The target is a GNAT family phage acetyltransferase from Lactobacillaceae.

Target sequence: MVTLRKASPVELTQIYMMGYDAWGEHQSVAAYLQECRSSTKYQRGTWWVLEEQGQLLSSLIIYELSNHVLGIGSVSTDPVSRHQGYATAMLRQFMTAHLAFNFFLFSDIDPSFYMRLGFQAVSQENQSYSDTTLMYYPEDFHPAKDQLPTYF

Starting minibinder: MTAKEFSPRFWAVIGELEAIEQSGSSPMSKEEIEKEIDELVAANEPVYRELMRKDKEREEAQQ

All structures and binding outcomes here are computed rather than measured.

The first variant changes the binder's I to Q at position 14, Q to V at position 22 and A to Y at position 42. Predicted binding is sharply reduced. The original residues touch target T13, P9 and V29, respectively. The variant has no reliable placement on the target, so the cause is unclear, and the starting design remains the template.

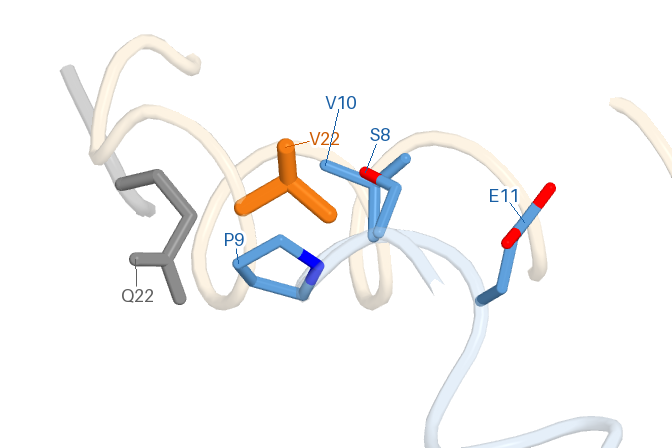
Q to V at position 22, overlaid on the template's pose near target P9 and V10, with the old side chain gray, the new one orange and target residues blue. Only one of the repeated predictions is pictured each time, with dashes for its possible hydrogen bonds; the text goes by what most predictions agree on, which may be fewer bonds.

Next come E to I at position 18 and A to W at position 42, and predicted binding is again greatly reduced. Isoleucine cannot make the side-chain hydrogen bonds that binder E18 forms with target T13, and tryptophan may be too bulky beside target V29. No dependable complex emerges to test either idea.

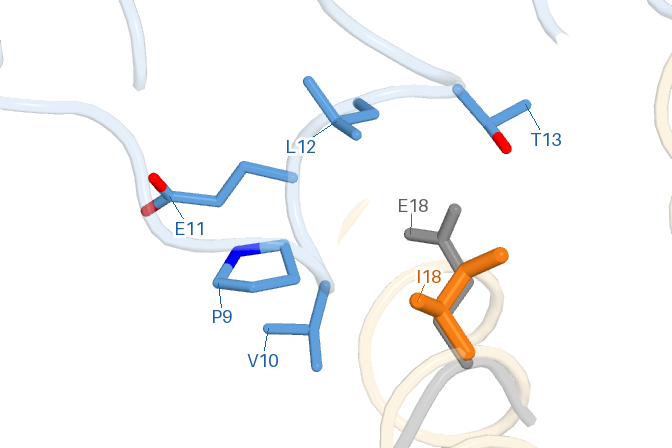
E to I at position 18, overlaid on the template's pose near target V10 and T13.

With A to V at position 3, K to D at position 4 and S to G at position 7, predicted binding is reduced. All three original residues graze target V80, and only position 3 still does afterward. Binder Y48 also loses its hold on target D78 and V80, which new contacts with target M17 and R82 apparently fail to offset.

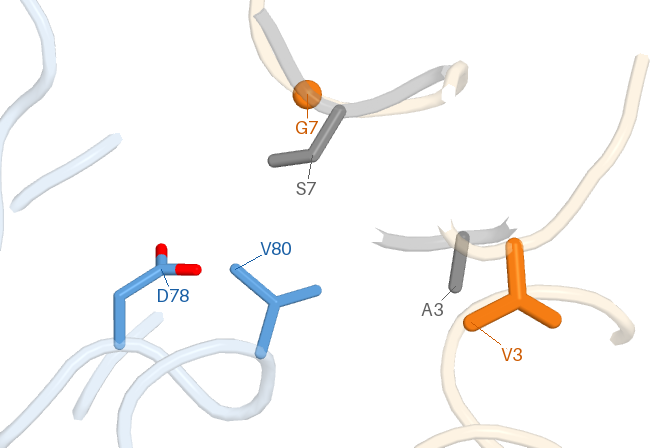
A to V at position 3 and S to G at position 7, beside target D78 and V80.

Changing Q to M at position 22 and A to E at position 42 improves predicted binding. The partners remain target P9 and V29, respectively. Methionine may suit the nonpolar proline ring better than an amide does, and glutamate offers valine a longer carbon stem, but neither mutation is tested alone. Both enter the template.

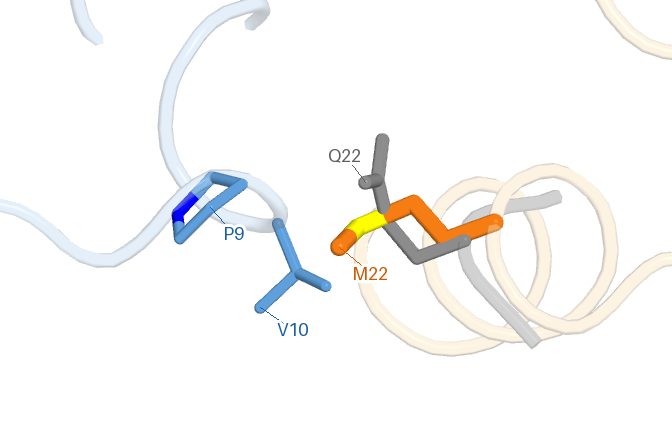
Q to M at position 22, beside target P9 and V10.

The next variant has E to D at position 34, E to L at position 45 and Y to Q at position 48. Predicted binding is improved, and all three carry forward. Binder D34 and Q48 keep the contacts with target R37 and V80, while position 45 moves from target M17 to Y20. Leucine against an aromatic ring is a plausible hydrophobic gain, though its share cannot be separated.

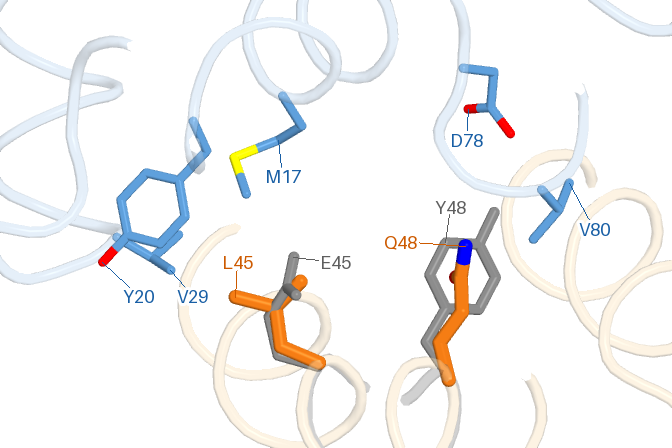
E to L at position 45 and Y to Q at position 48, with target M17, Y20 and V80.

Combining T to N at position 2, E to D at position 18 and V to I at position 41 strongly reduces predicted binding. The bound arrangement is uncertain. Aspartate may fall short of target T13, which binder E18 hydrogen-bonds, or isoleucine may crowd target M17 and V29. Binder T2 has no lasting contact to lose.

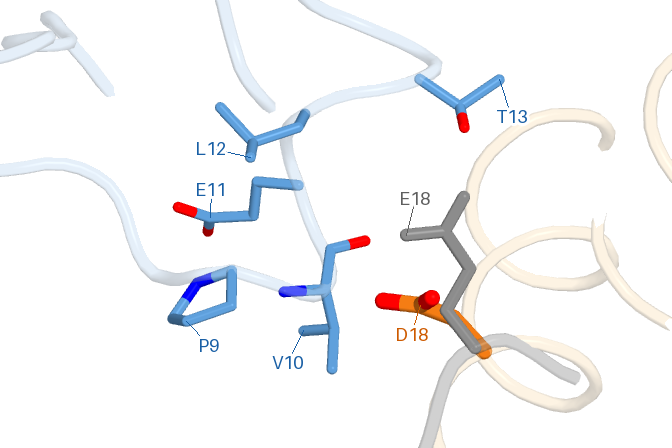
E to D at position 18, superimposed on the template near target V10 and T13.

After I to K at position 14, D to I at position 38 and V to F at position 41, predicted binding is greatly reduced. No trustworthy complex results, but each mutation is suspect. Lysine puts a charge where binder I14 rests on target T13, isoleucine cannot keep the salt bridge to target R37, and phenylalanine may overfill the space by target M17 and V29.

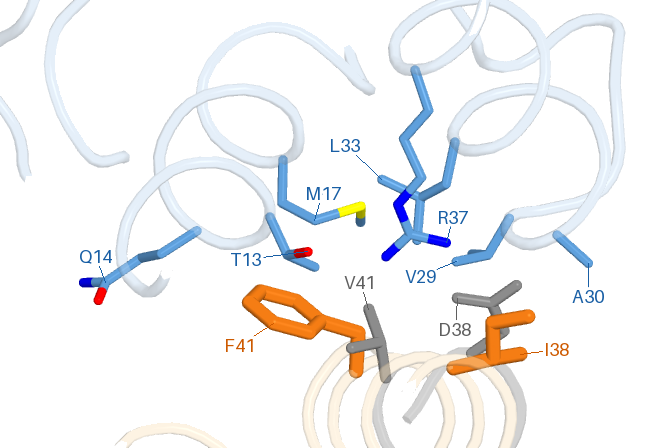
D to I at position 38 and V to F at position 41, with target M17, V29 and R37.

Another variant carries W to Y at position 11, R to N at position 49 and M to F at position 52. It reduces predicted binding severely and cannot be placed reliably. Tyrosine may cover target T13, Q14 and M17 less well than tryptophan's larger ring. Neutral asparagine cannot form the salt bridge to target E25, and phenylalanine may adapt to target P79 and V80 less readily than flexible methionine.

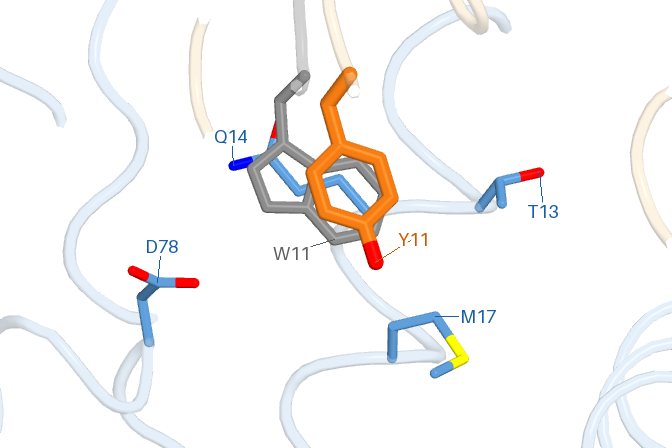
W to Y at position 11, beside target T13, Q14 and M17.

With E to G at position 18, D to T at position 34 and Q to I at position 48, predicted binding is improved, and this becomes the template. The contacts do not explain it: these positions now only brush target V10, R37 and V80, respectively, and the hydrogen bond to target T13 is gone. That bond seems dispensable, so its loss alone is a poor explanation for the earlier results involving position 18.

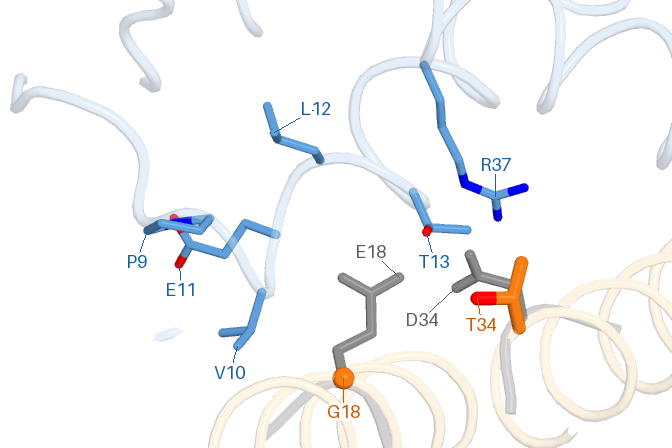
E to G at position 18 and D to T at position 34, with target V10, T13 and R37.

Pairing K to R at position 4 with D to E at position 38 sharply reduces predicted binding. Binder K4 only skims target V80, whereas binder D38 sits against target A30 and forms a salt bridge with R37. Both charges are preserved, so side-chain length at position 38 may matter, although there is no dependable structure to show it.

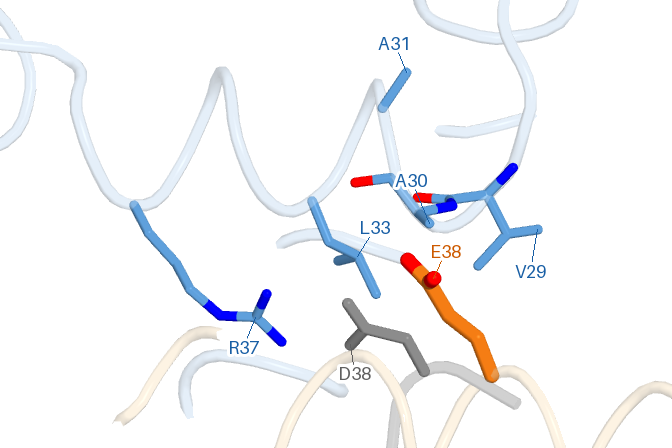
D to E at position 38, laid over the template near target A30 and R37.

For K to G at position 4, A to S at position 19 and E to R at position 42, predicted binding is heavily reduced. The first two sites are peripheral, but binder E42 lies against target V29 and, in this template, hydrogen-bonds to its backbone. Arginine's side chain cannot accept that bond, a possible cause, though the variant's placement is unresolved.

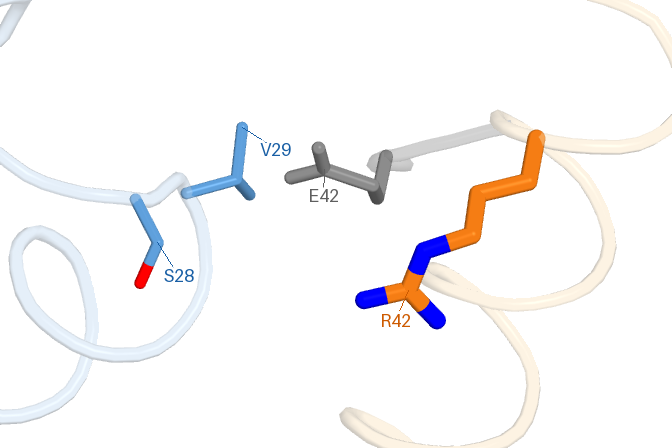
E to R at position 42, overlaid on the template near target S28 and V29.

Mutating A to R at position 19 and E to T at position 42 also greatly reduces predicted binding, leaving no clear binding mode. Threonine may be too short to reach the backbone of target V29, while arginine adds bulk and charge where alanine just grazes target V10.

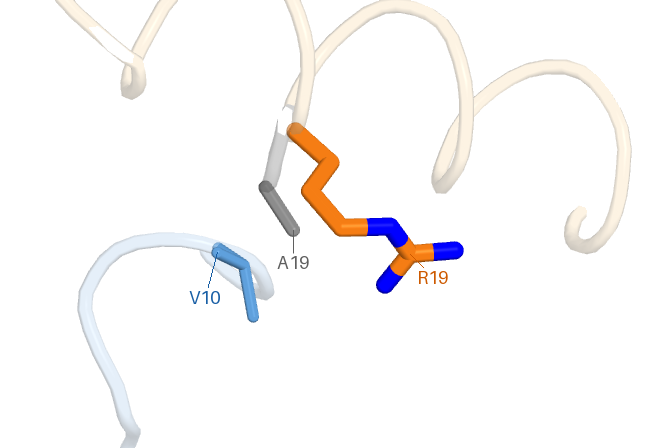
A to R at position 19, beside target V10.

Then come A to I at position 3, I to N at position 37 and L to V at position 45. Predicted binding is steeply reduced, with no reliable complex. The shorter valine may lose leucine's contact with target Y20. Binder A3 and I37 hardly meet the target, but asparagine and valine both favor helices less than the residues they replace, which could weaken the second helix.

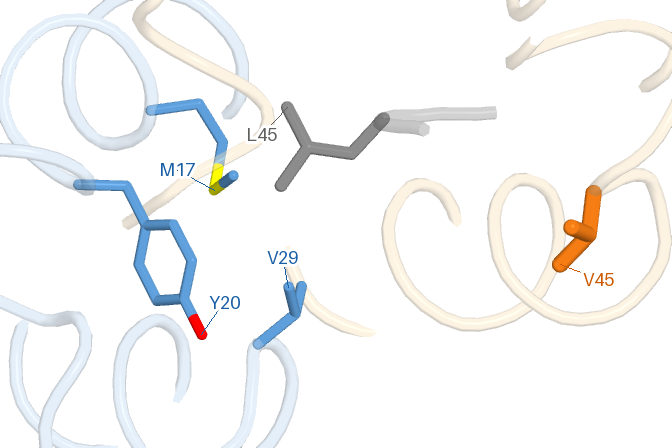
L to V at position 45, superimposed on the template near target M17, Y20 and V29.

A variant with G to P at position 15, L to V at position 45 and M to L at position 52 shows strongly reduced predicted binding. Its docking is uncertain, and valine again has company. Proline could distort the binder's first helix near target V10, and branched leucine may fit target P79 and V80 less well than methionine.

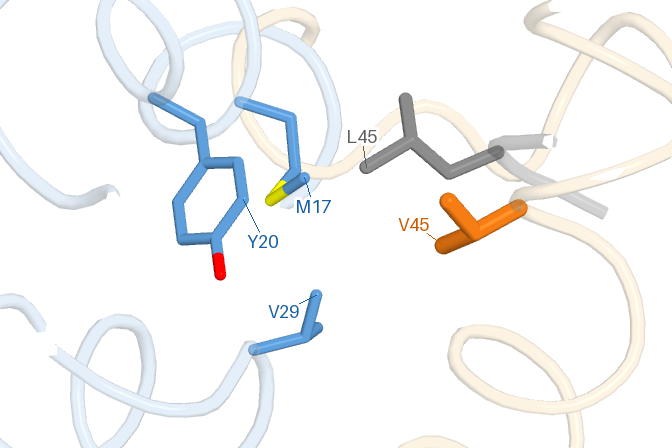
L to V at position 45, with this variant laid over the template near target Y20.

Introducing A to E at position 19, E to A at position 42 and I to Y at position 48 greatly reduces predicted binding. Yet binder E19 now rests against target V10, and binder Y48 hydrogen-bonds to target D78 while contacting P79 and V80. Alanine still touches target V29 but loses the backbone hydrogen bond, and binder P8 leaves target Q55. These losses may outweigh the gains, a reminder that added contacts need not help.

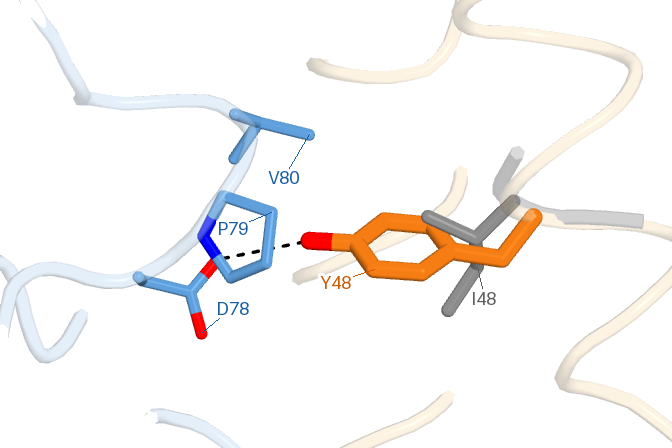
I to Y at position 48, beside target D78, P79 and V80.

With T to A at position 34 and D to V at position 38, predicted binding is severely reduced. The variant finds no convincing placement. Binder T34 only brushes target R37, so removing the salt bridge from binder D38 to that arginine is the likelier cause.

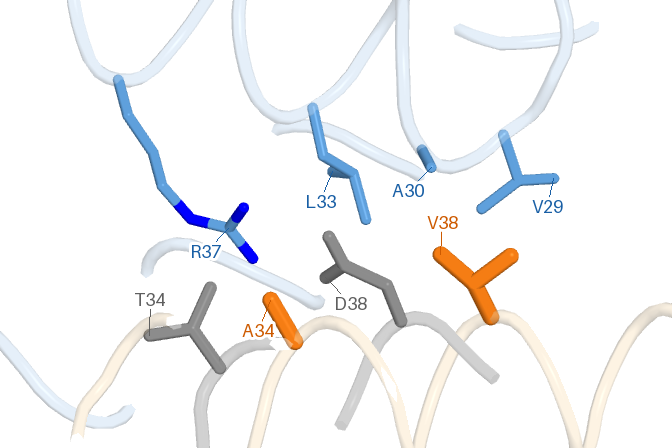
D to V at position 38 and T to A at position 34, overlaid on the template near target A30 and R37.

Changing A to V at position 3, S to R at position 7 and E to M at position 42 reduces predicted binding by a wide margin. Arginine may be too large where binder S7 nestles against target V80, and methionine is a poor substitute for the carboxylate that bonds to the backbone of target V29. Without a reliable complex, both remain inferences.

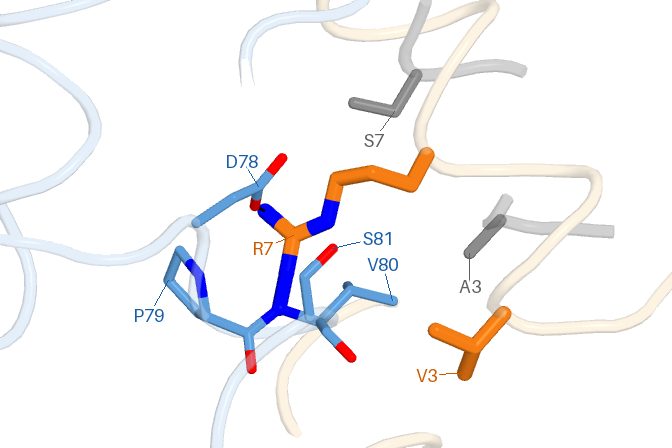
S to R at position 7 and A to V at position 3, near target D78, P79 and V80.

The best design is therefore the template carrying G18, M22, T34, E42, L45 and I48. Its predicted binding is greatly improved over the start, and its interface is modelled with confidence.

Final sequence: MTAKEFSPRFWAVIGELGAIEMSGSSPMSKEEITKEIDELVEANLPVIRELMRKDKEREEAQQ

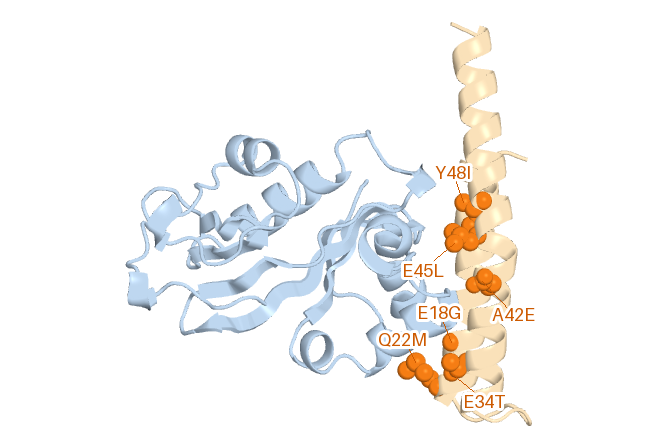
The final complex, with the target pale blue, the binder pale orange and side chains that differ from the start as orange spheres.

For this target, the predictions favor nonpolar packing supported by a few precise polar contacts. On the binder's first helix, that means a large aromatic W11 over target T13, Q14 and M17, hydrophobic I14 and M22 against target T13 and P9, and compact S7 and P8 by target V80 and Q55. On the second, it means a small hydrophobic V41 at target M17 and V29, L45 reaching target Y20, and flexible M52 on target P79 and V80.

The favored polar residues on the binder are a short acid, D38, for target R37, a longer acid, E42, for the backbone of target V29, and a basic R49 for target E25. Binder positions 18, 34 and 48 appear to need little contact. The predictions disfavor variants that replace binder D38 or E42, enlarge V41, shorten L45 or put proline in the middle of the first helix. Because every variant combines mutations, these preferences are inferred from patterns rather than isolated effects.